The target was a coagulation factor 5/8 type-like protein from Myxococcaceae.

Target sequence: MSLLHDFLLREEGTHRYEDHRAWMNAPQALHLHDDVVQYLNDTLLWIPALNPATRKCPMEPVQGLCHYGPTIINRSGGRIAAQIFQHWADLFACGPEQMVLTGGWCTEPDGRQHYNKLEVQRDPLVSTLRTLATWARQAEAGSHFIYHWGI

Starting minibinder sequence: GLKSLEIEVDLNKLSNSNRKKLMGSIQVFLKQAEPNPDFSEDDIAQVSAQGLMNVILVLKGEEIPQVDEIKSVDITYDKKKNIITVKFTFKQ

Modelled complex:
């Protein structure tokens, strides 16, 4: 089992808070490994988004994806999100079919130290990012929003 | 169904990376559950509690059981042993 971020496209005007377990198991949901999200994170911080977990009305503005809770990418962040997801897809498309992404420095319980490594299949990752870019363009248009949940 | 699930996590057996993930998930859950630790009707707290359970089970390499909605979560820390204990109580 892996720690995944979950994404779903929702029409604007639908309920903000519904049982996301039912949605995230839906066949249309997209998933990114947490290590991939971490790899992209500095660029993801450029995306204006909303954190509904604060229960404020309006929801709390944030930058990027909440790693441990919900994020909404709506009209205000859709353009930037679409550009970021599309550019990452194009960049990874230049890579080999199987890629190794280097993550952060890790210290194991026995004191051994190494960089975390994630083996990733290029084509599924590129396909997921391209679909997220398409969803982000729909958010930019104001017809939909992207509902994201962290690990 | 299952009435409760109690999980011990020995922080000394986690990498620094995995310890950070566990502590981050705990902090977010606690923020969502405050001031009412009986959060059974709160969708955000419920989802955050489920996220915490998933993180703990994945880090321990255990399968996620099929359970009912979470009624409450009790978190305790044994400083001498460096063990976090999390008990999930489920609705019946």
């Amino acid at each position: 089992m892996s720690l995944l971020h979950d994404f779903l496209l929702r029409e604007e005007g639908t309920h903000r808070y519904e049982d996301h377990r039912a949605w995230m198991n839906a066949p249309q949901a997209l998933h990114l490994h947490d290590d991939v999200v971490q790899y992209l994170n500095d660029t993801l911080l450029w995306i204006p988004a909303l954190n509904p977990a604060t229960r404020k009305c309006p929801m709390e503005p944030v930058q990027g994806l909440c790693h441990y809770g919900p994020t909404i990418i709506n009209r205000s962040g859709g353009r930037i999100a679409a550009q970021i997801f599309q550019h990452w897809a194009d960049l990874f498309a230049c890579g080999p079919e199987q890629m190794v992404l280097t993550g952060g420095w890790c210290t194991e319980p026995d004191g051994r130290q190494h960089y975390n490594k994630l083996e990733v299949q290029r084509d599924p990752l590129v396909s997921t990012l391209r679909t997220l870019a398409t969803w982000a363009r729909q958010a930019e248009a104001g017809s939909h929003f992207i509902y994201h949940w962290g690990i | 169904g299952l009435k409760s699930l109690e999980i011990e996590v020995d922080l000394n057996k986690l990498s620094n990376s995995n310890r950070k993930k566990l502590m981050g998930s705990i902090q977010v859950f606690l923020k969502q559950a405050e001031p009412n630790p009986d959060f059974s009707e709160d969708d955000i707290a419920q989802v955050s509690a489920q996220g915490l359970m998933n993180v703990i089970l994945v880090l321990k390499g255990e399968e996620i059981p099929q359970v009912d909605e979470i009624k409450s979560v009790d978190i305790t820390y044994d400083k001498k042993k460096n063990i976090i204990t999390v008990k999930f109580t489920f609705k019946q």

All structures and binding effects described here were computed, and would need confirmation by experiment.

## Step 1: Ile44 to Ser

For the Ile44 to Ser variant, binding was expected to be far weaker than that of the starting design, the first incumbent. In the binder's second helix, Ile44 had rested against target Tyr17 and Ala53. Serine only grazed target Ala53 and Thr54, and the binder shifted, losing contacts with target Glu108, His20 and Arg21. A small polar side chain probably could not replace isoleucine's hydrophobic packing.

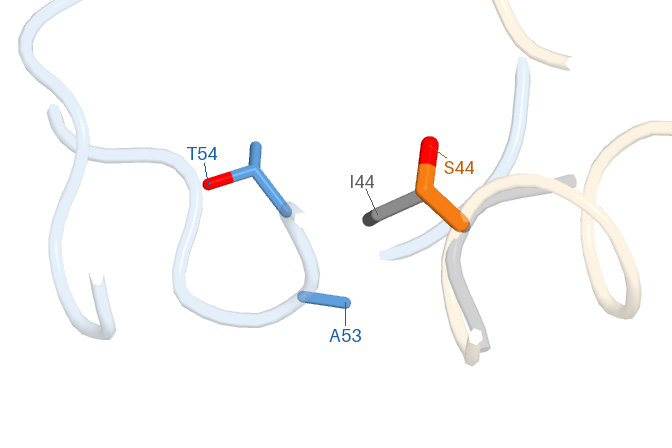
Ile44 to Ser beside target Ala53 and Thr54, with the old binder laid onto the new pose, the old side chain gray, the new one orange and target residues blue. The close-ups each come from a single predicted structure, whose polar contacts are dashed; a bond that most other predictions lack is treated as absent in the text.

## Step 2: Lys21 to Tyr

Here Lys21 to Tyr lowered predicted binding sharply. From the binder's first helix, Lys21 had formed salt bridges with target Asp34 and Asp35 and leaned on Ile151. Tyrosine still touched Ile151 and hydrogen-bonded to Asp34, but its neutral ring seemed a poor replacement for a positive charge beside these acidic residues.

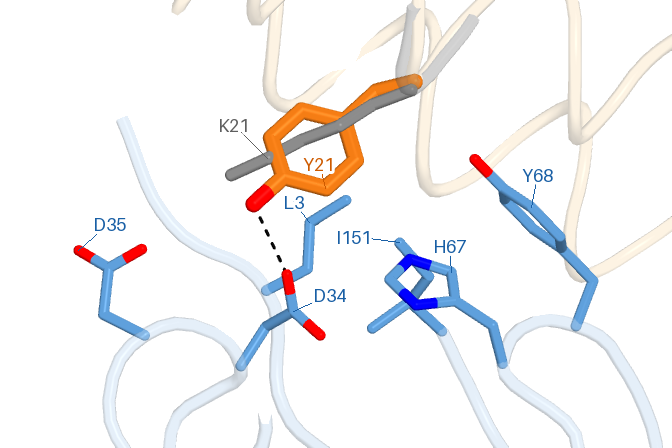
Lys21 to Tyr near target Asp34, Asp35 and Ile151.

## Step 3: Asn16 to His

In the calculations, Asn16 to His appeared to compromise binding. At this first-helix position, both residues lay against target Thr107 and made a backbone-to-backbone hydrogen bond with it. Only asparagine also bonded to that backbone through its side chain, which suggested that its amide had the geometry this site needed.

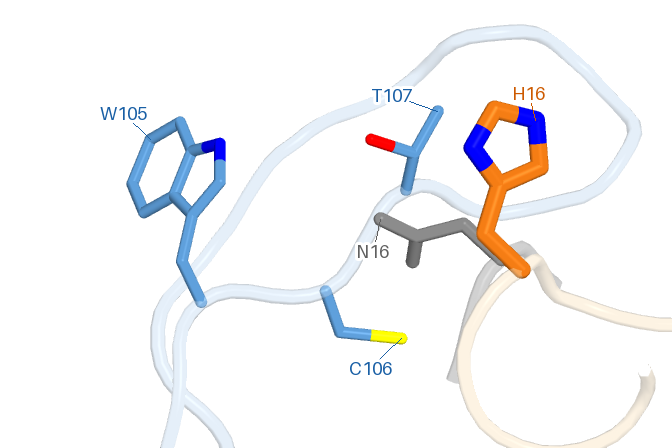
Asn16 to His alongside target Trp105, Cys106 and Thr107.

## Step 4: Gly24 to Glu

Next came Gly24 to Glu, which was predicted to hurt binding. Gly24, in the binder's first helix, had brushed target Tyr68, whereas glutamate found no steady partner. The binder moved, and its Gln50 left target Arg21. The added bulk or charge may have been hard to accommodate, though the contacts gave no clear cause.

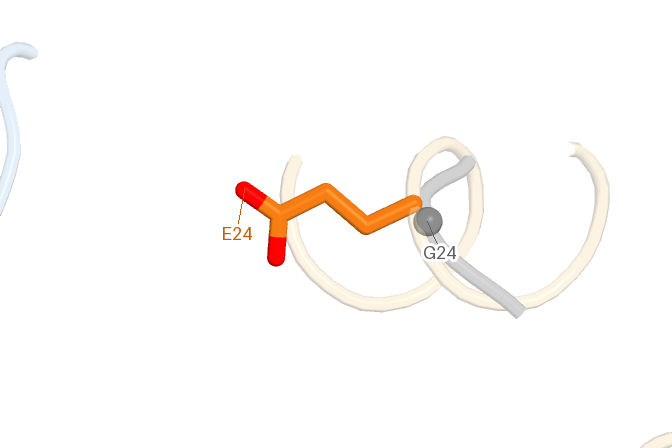
Gly24 to Glu, with the old binder superimposed on the new pose and no target residue near enough to draw.

## Step 5: Ser15 to Trp

The Ser15 to Trp variant behaved in the model as a severely compromised binder. Ser15, in a binder loop, had sat against target Glu108. Tryptophan kept that contact, but the pose changed, and binder Val47 replaced Ile44 against target Tyr17. The large ring may have fitted only at the cost of reseating the binder.

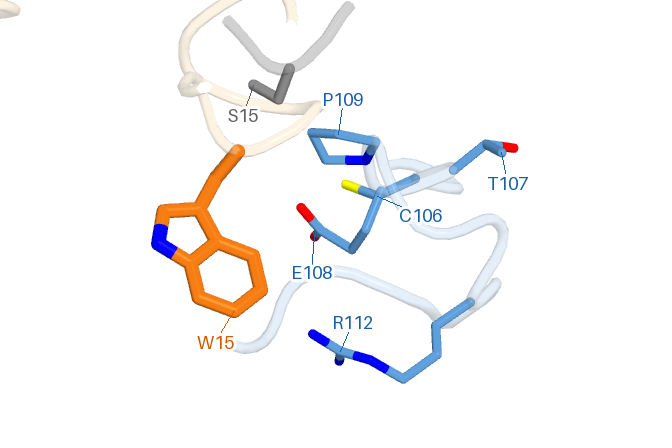
Ser15 to Trp near target Thr107, Glu108 and Pro109.

## Step 6: Lys21 to Gln

Lys21 to Gln was expected to weaken the complex greatly. No reliable bound arrangement emerged, so the new contacts could not be read. Glutamine is long and polar but uncharged, making loss of the salt bridges to target Asp34 and Asp35 the likely cause.

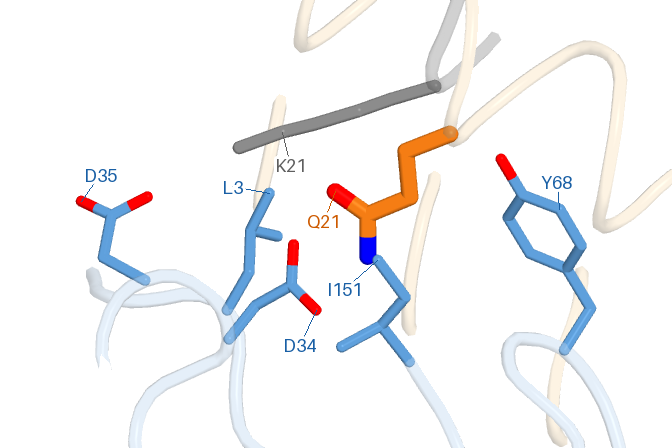
Lys21 to Gln with target Asp34, Asp35 and Ile151.

## Step 7: Ile44 to Gly

For Ile44 to Gly, expected binding fell far below the incumbent's. Packing against target Tyr17 and Ala53 gave way to a hydrogen bond between the backbones of glycine and Ala53. The binder shifted, and although its Ser25 gained hydrogen bonds to target His67 and Tyr68, its Asn16 lost those to target Thr107. As with serine, removing hydrophobic bulk seemed to unsettle distant parts of the interface.

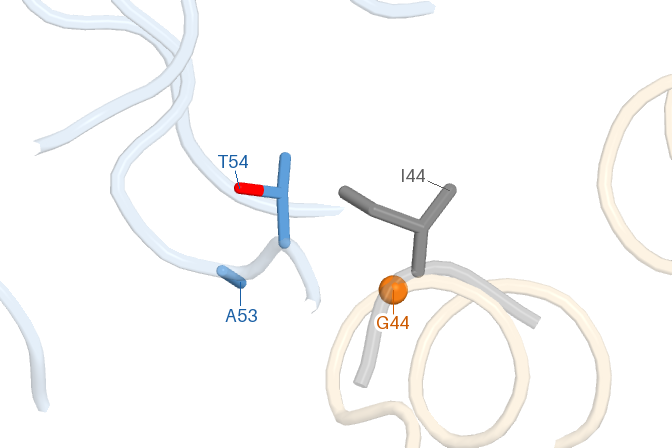
Ile44 to Gly beside target Ala53 and Thr54, with the old binder laid onto the new pose.

## Step 8: Glu63 to Asp

Here Glu63 to Asp kept predicted binding about steady, and the incumbent stayed. Either residue in this binder loop only skimmed target Met1, so shortening the side chain while keeping its charge probably disturbed little.

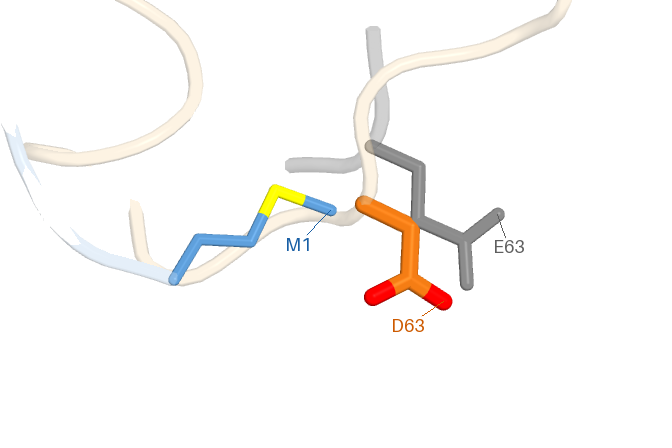
Glu63 to Asp next to target Met1.

## Step 9: Asp42 to Tyr

As modelled, Asp42 to Tyr appeared to impair binding. Asp42, in the loop before the binder's second helix, had formed a salt bridge with target Arg55. Tyrosine instead lay against target Tyr17 in an altered pose. The aromatic contact apparently did not repay the lost charge pairing.

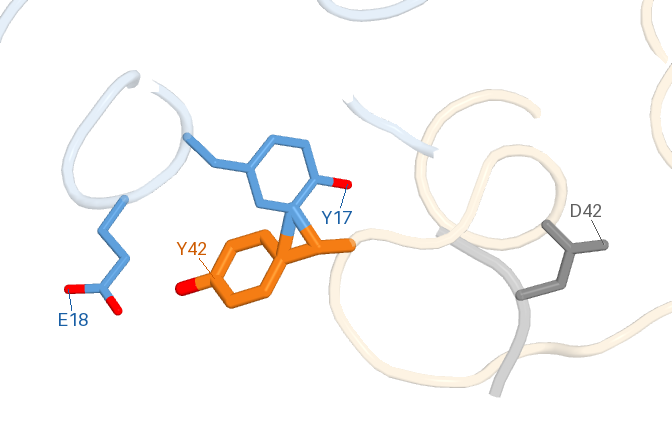
Asp42 to Tyr near target Tyr17 and Glu18, with the old binder superimposed on the new pose.

## Step 10: Ser15 to His

The next substitution, Ser15 to His, was predicted to hurt binding badly. Histidine met target Glu108 just as serine had, so the contacts did not explain the drop. Taken with tryptophan, it suggested that this loop position had little tolerance for larger residues.

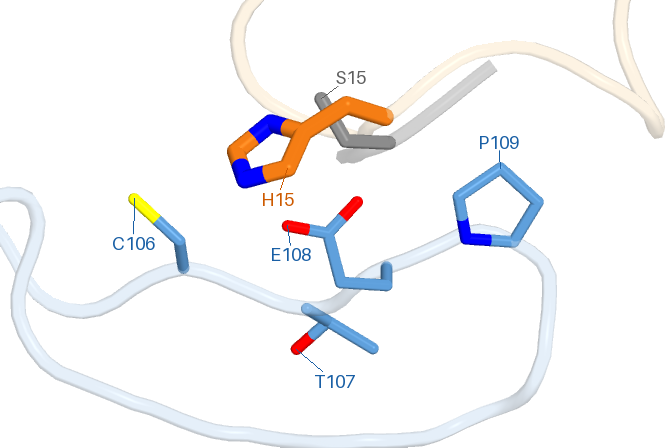
Ser15 to His near target Thr107, Glu108 and Pro109.

## Step 11: Lys21 to Leu

The Lys21 to Leu variant behaved as a much poorer binder in the prediction. Leucine could not pair with target Asp34 and Asp35, and instead met target Tyr68 through packing and a backbone hydrogen bond. As the binder moved, its Asp42 lost target Arg55, and its Ile44 lost target Tyr17 and Ala53. Aromatic, polar and aliphatic replacements had now fared alike, pointing to lysine's charge as the important feature.

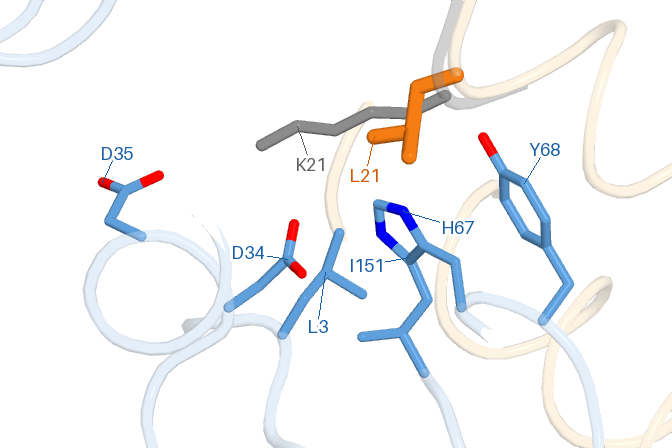
Lys21 to Leu with target Asp34, Asp35 and Tyr68.

## Step 12: Val55 to Tyr

Val55 to Tyr was expected to leave the complex far weaker. Val55, in the binder's second helix, had nestled against target Ile151. Tyrosine reached target Leu3 instead, and binder Gln50 lost touch with target Arg21. A compact aliphatic side chain probably suited this nonpolar patch better than a long ring with a polar tip.

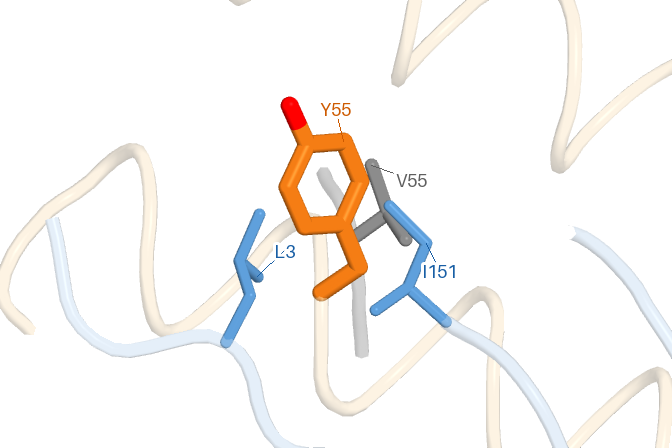
Val55 to Tyr beside target Leu3 and Ile151.

## Step 13: Pro35 to Glu

For the Pro35 to Glu variant, binding was expected to be stronger than the incumbent's. Pro35, at the end of the binder's first helix, had made no steady target contact, and glutamate only grazed target Arg55. The pose shifted, however. Binder Asp43 met target Arg21, binder Gln50 left it, and binder Ile44 traded target Tyr17 for His20 and Pro70.

Removing proline's backbone constraint, or placing a negative charge near Arg55, may have encouraged this arrangement. The variant became the incumbent, and Glu35 was carried forward.

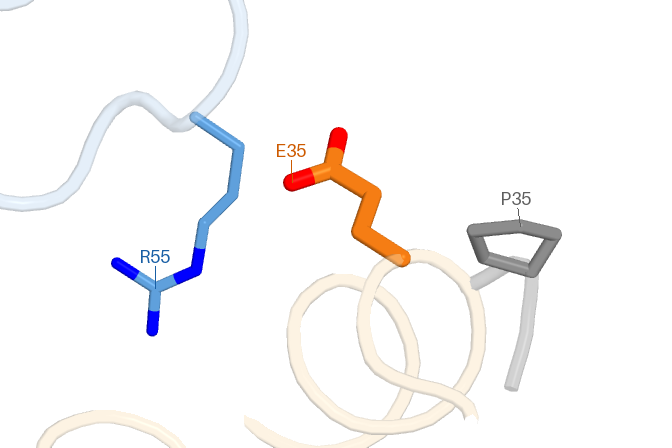
Pro35 to Glu near target Arg55.

## Step 14: Ser15 to Leu

Here Ser15 to Leu lowered computed binding steeply relative to the new incumbent. Serine's contact with target Glu108 disappeared, and leucine found no lasting replacement. In the shifted pose, binder Asn16 lost its backbone-to-backbone bond with target Thr107, and binder Asp43 took over from Asp42 in pairing with target Arg55. Like tryptophan and histidine, leucine may simply have been too large.

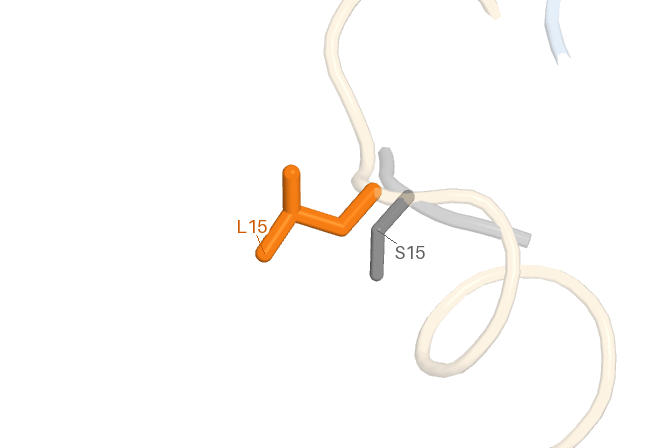
Ser15 to Leu, with the old binder laid onto the new pose and no target residue near enough to draw.

## Step 15: Val28 to Tyr

In the calculations, Val28 to Tyr appeared to boost binding. Val28, in the binder's first helix, had touched target Tyr68, and tyrosine extended that contact to Gly69. Binder Ser25 also settled against Tyr68, while binder Val47 lost target His20. The broader ring probably covered this target loop more fully, and the substitution was kept.

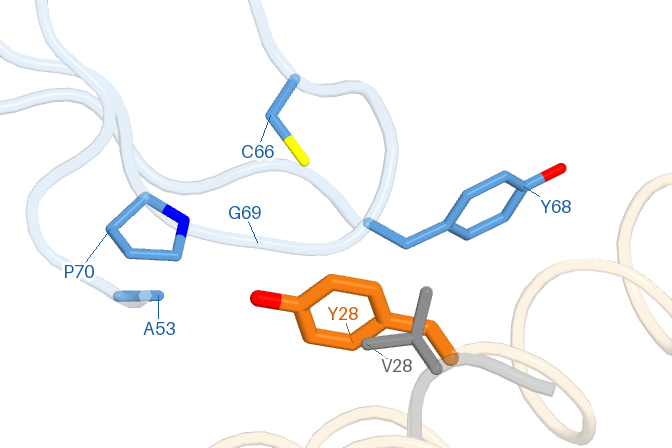
Val28 to Tyr near target Tyr68, Gly69 and Pro70.

## The resulting design

The best design combined Pro35 to Glu with Val28 to Tyr, and was predicted to bind far better than the start, with a confidently modelled interface.

Final sequence: GLKSLEIEVDLNKLSNSNRKKLMGSIQYFLKQAEENPDFSEDDIAQVSAQGLMNVILVLKGEEIPQVDEIKSVDITYDKKKNIITVKFTFKQ

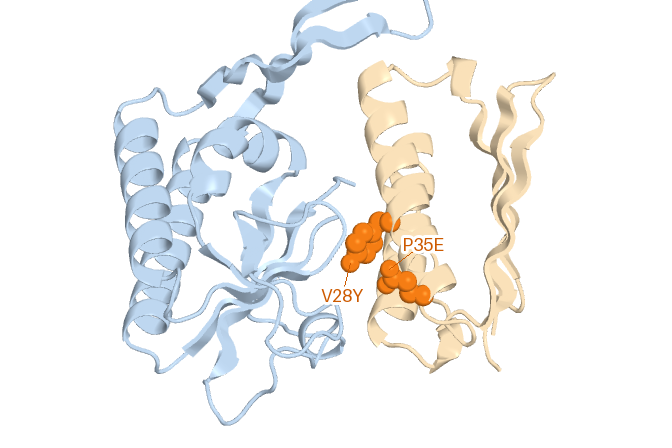
The whole final complex, with the target pale blue, the binder pale orange and its substituted Tyr28 and Glu35 side chains as orange spheres.

## What this target wanted

In and around the binder's first helix, the predictions favored a small Ser15 beside target Glu108, the amide of Asn16 against the backbone of target Thr107, and a positive Lys21 facing target Asp34 and Asp35. They preferred an aromatic Tyr28 over target Tyr68 and Gly69, and glutamate rather than proline at binder position 35, possibly for an indirect effect on the pose.

Around the second helix, they favored an acidic Asp42 paired with target Arg55, a hydrophobic Ile44 among target His20, Ala53, Pro70 and Trp149, and a compact Val55 against target Leu3 and Ile151. In the final model, binder Val47 and Val58 added packing, and binder Asp43 and Glu69 formed salt bridges with target Arg21, but these positions were never varied.

On the binder, the predictions argued against enlarging Ser15 or Val55, shrinking Ile44, removing the charge of Lys21 or Asp42, and placing histidine at position 16 or glutamate at position 24.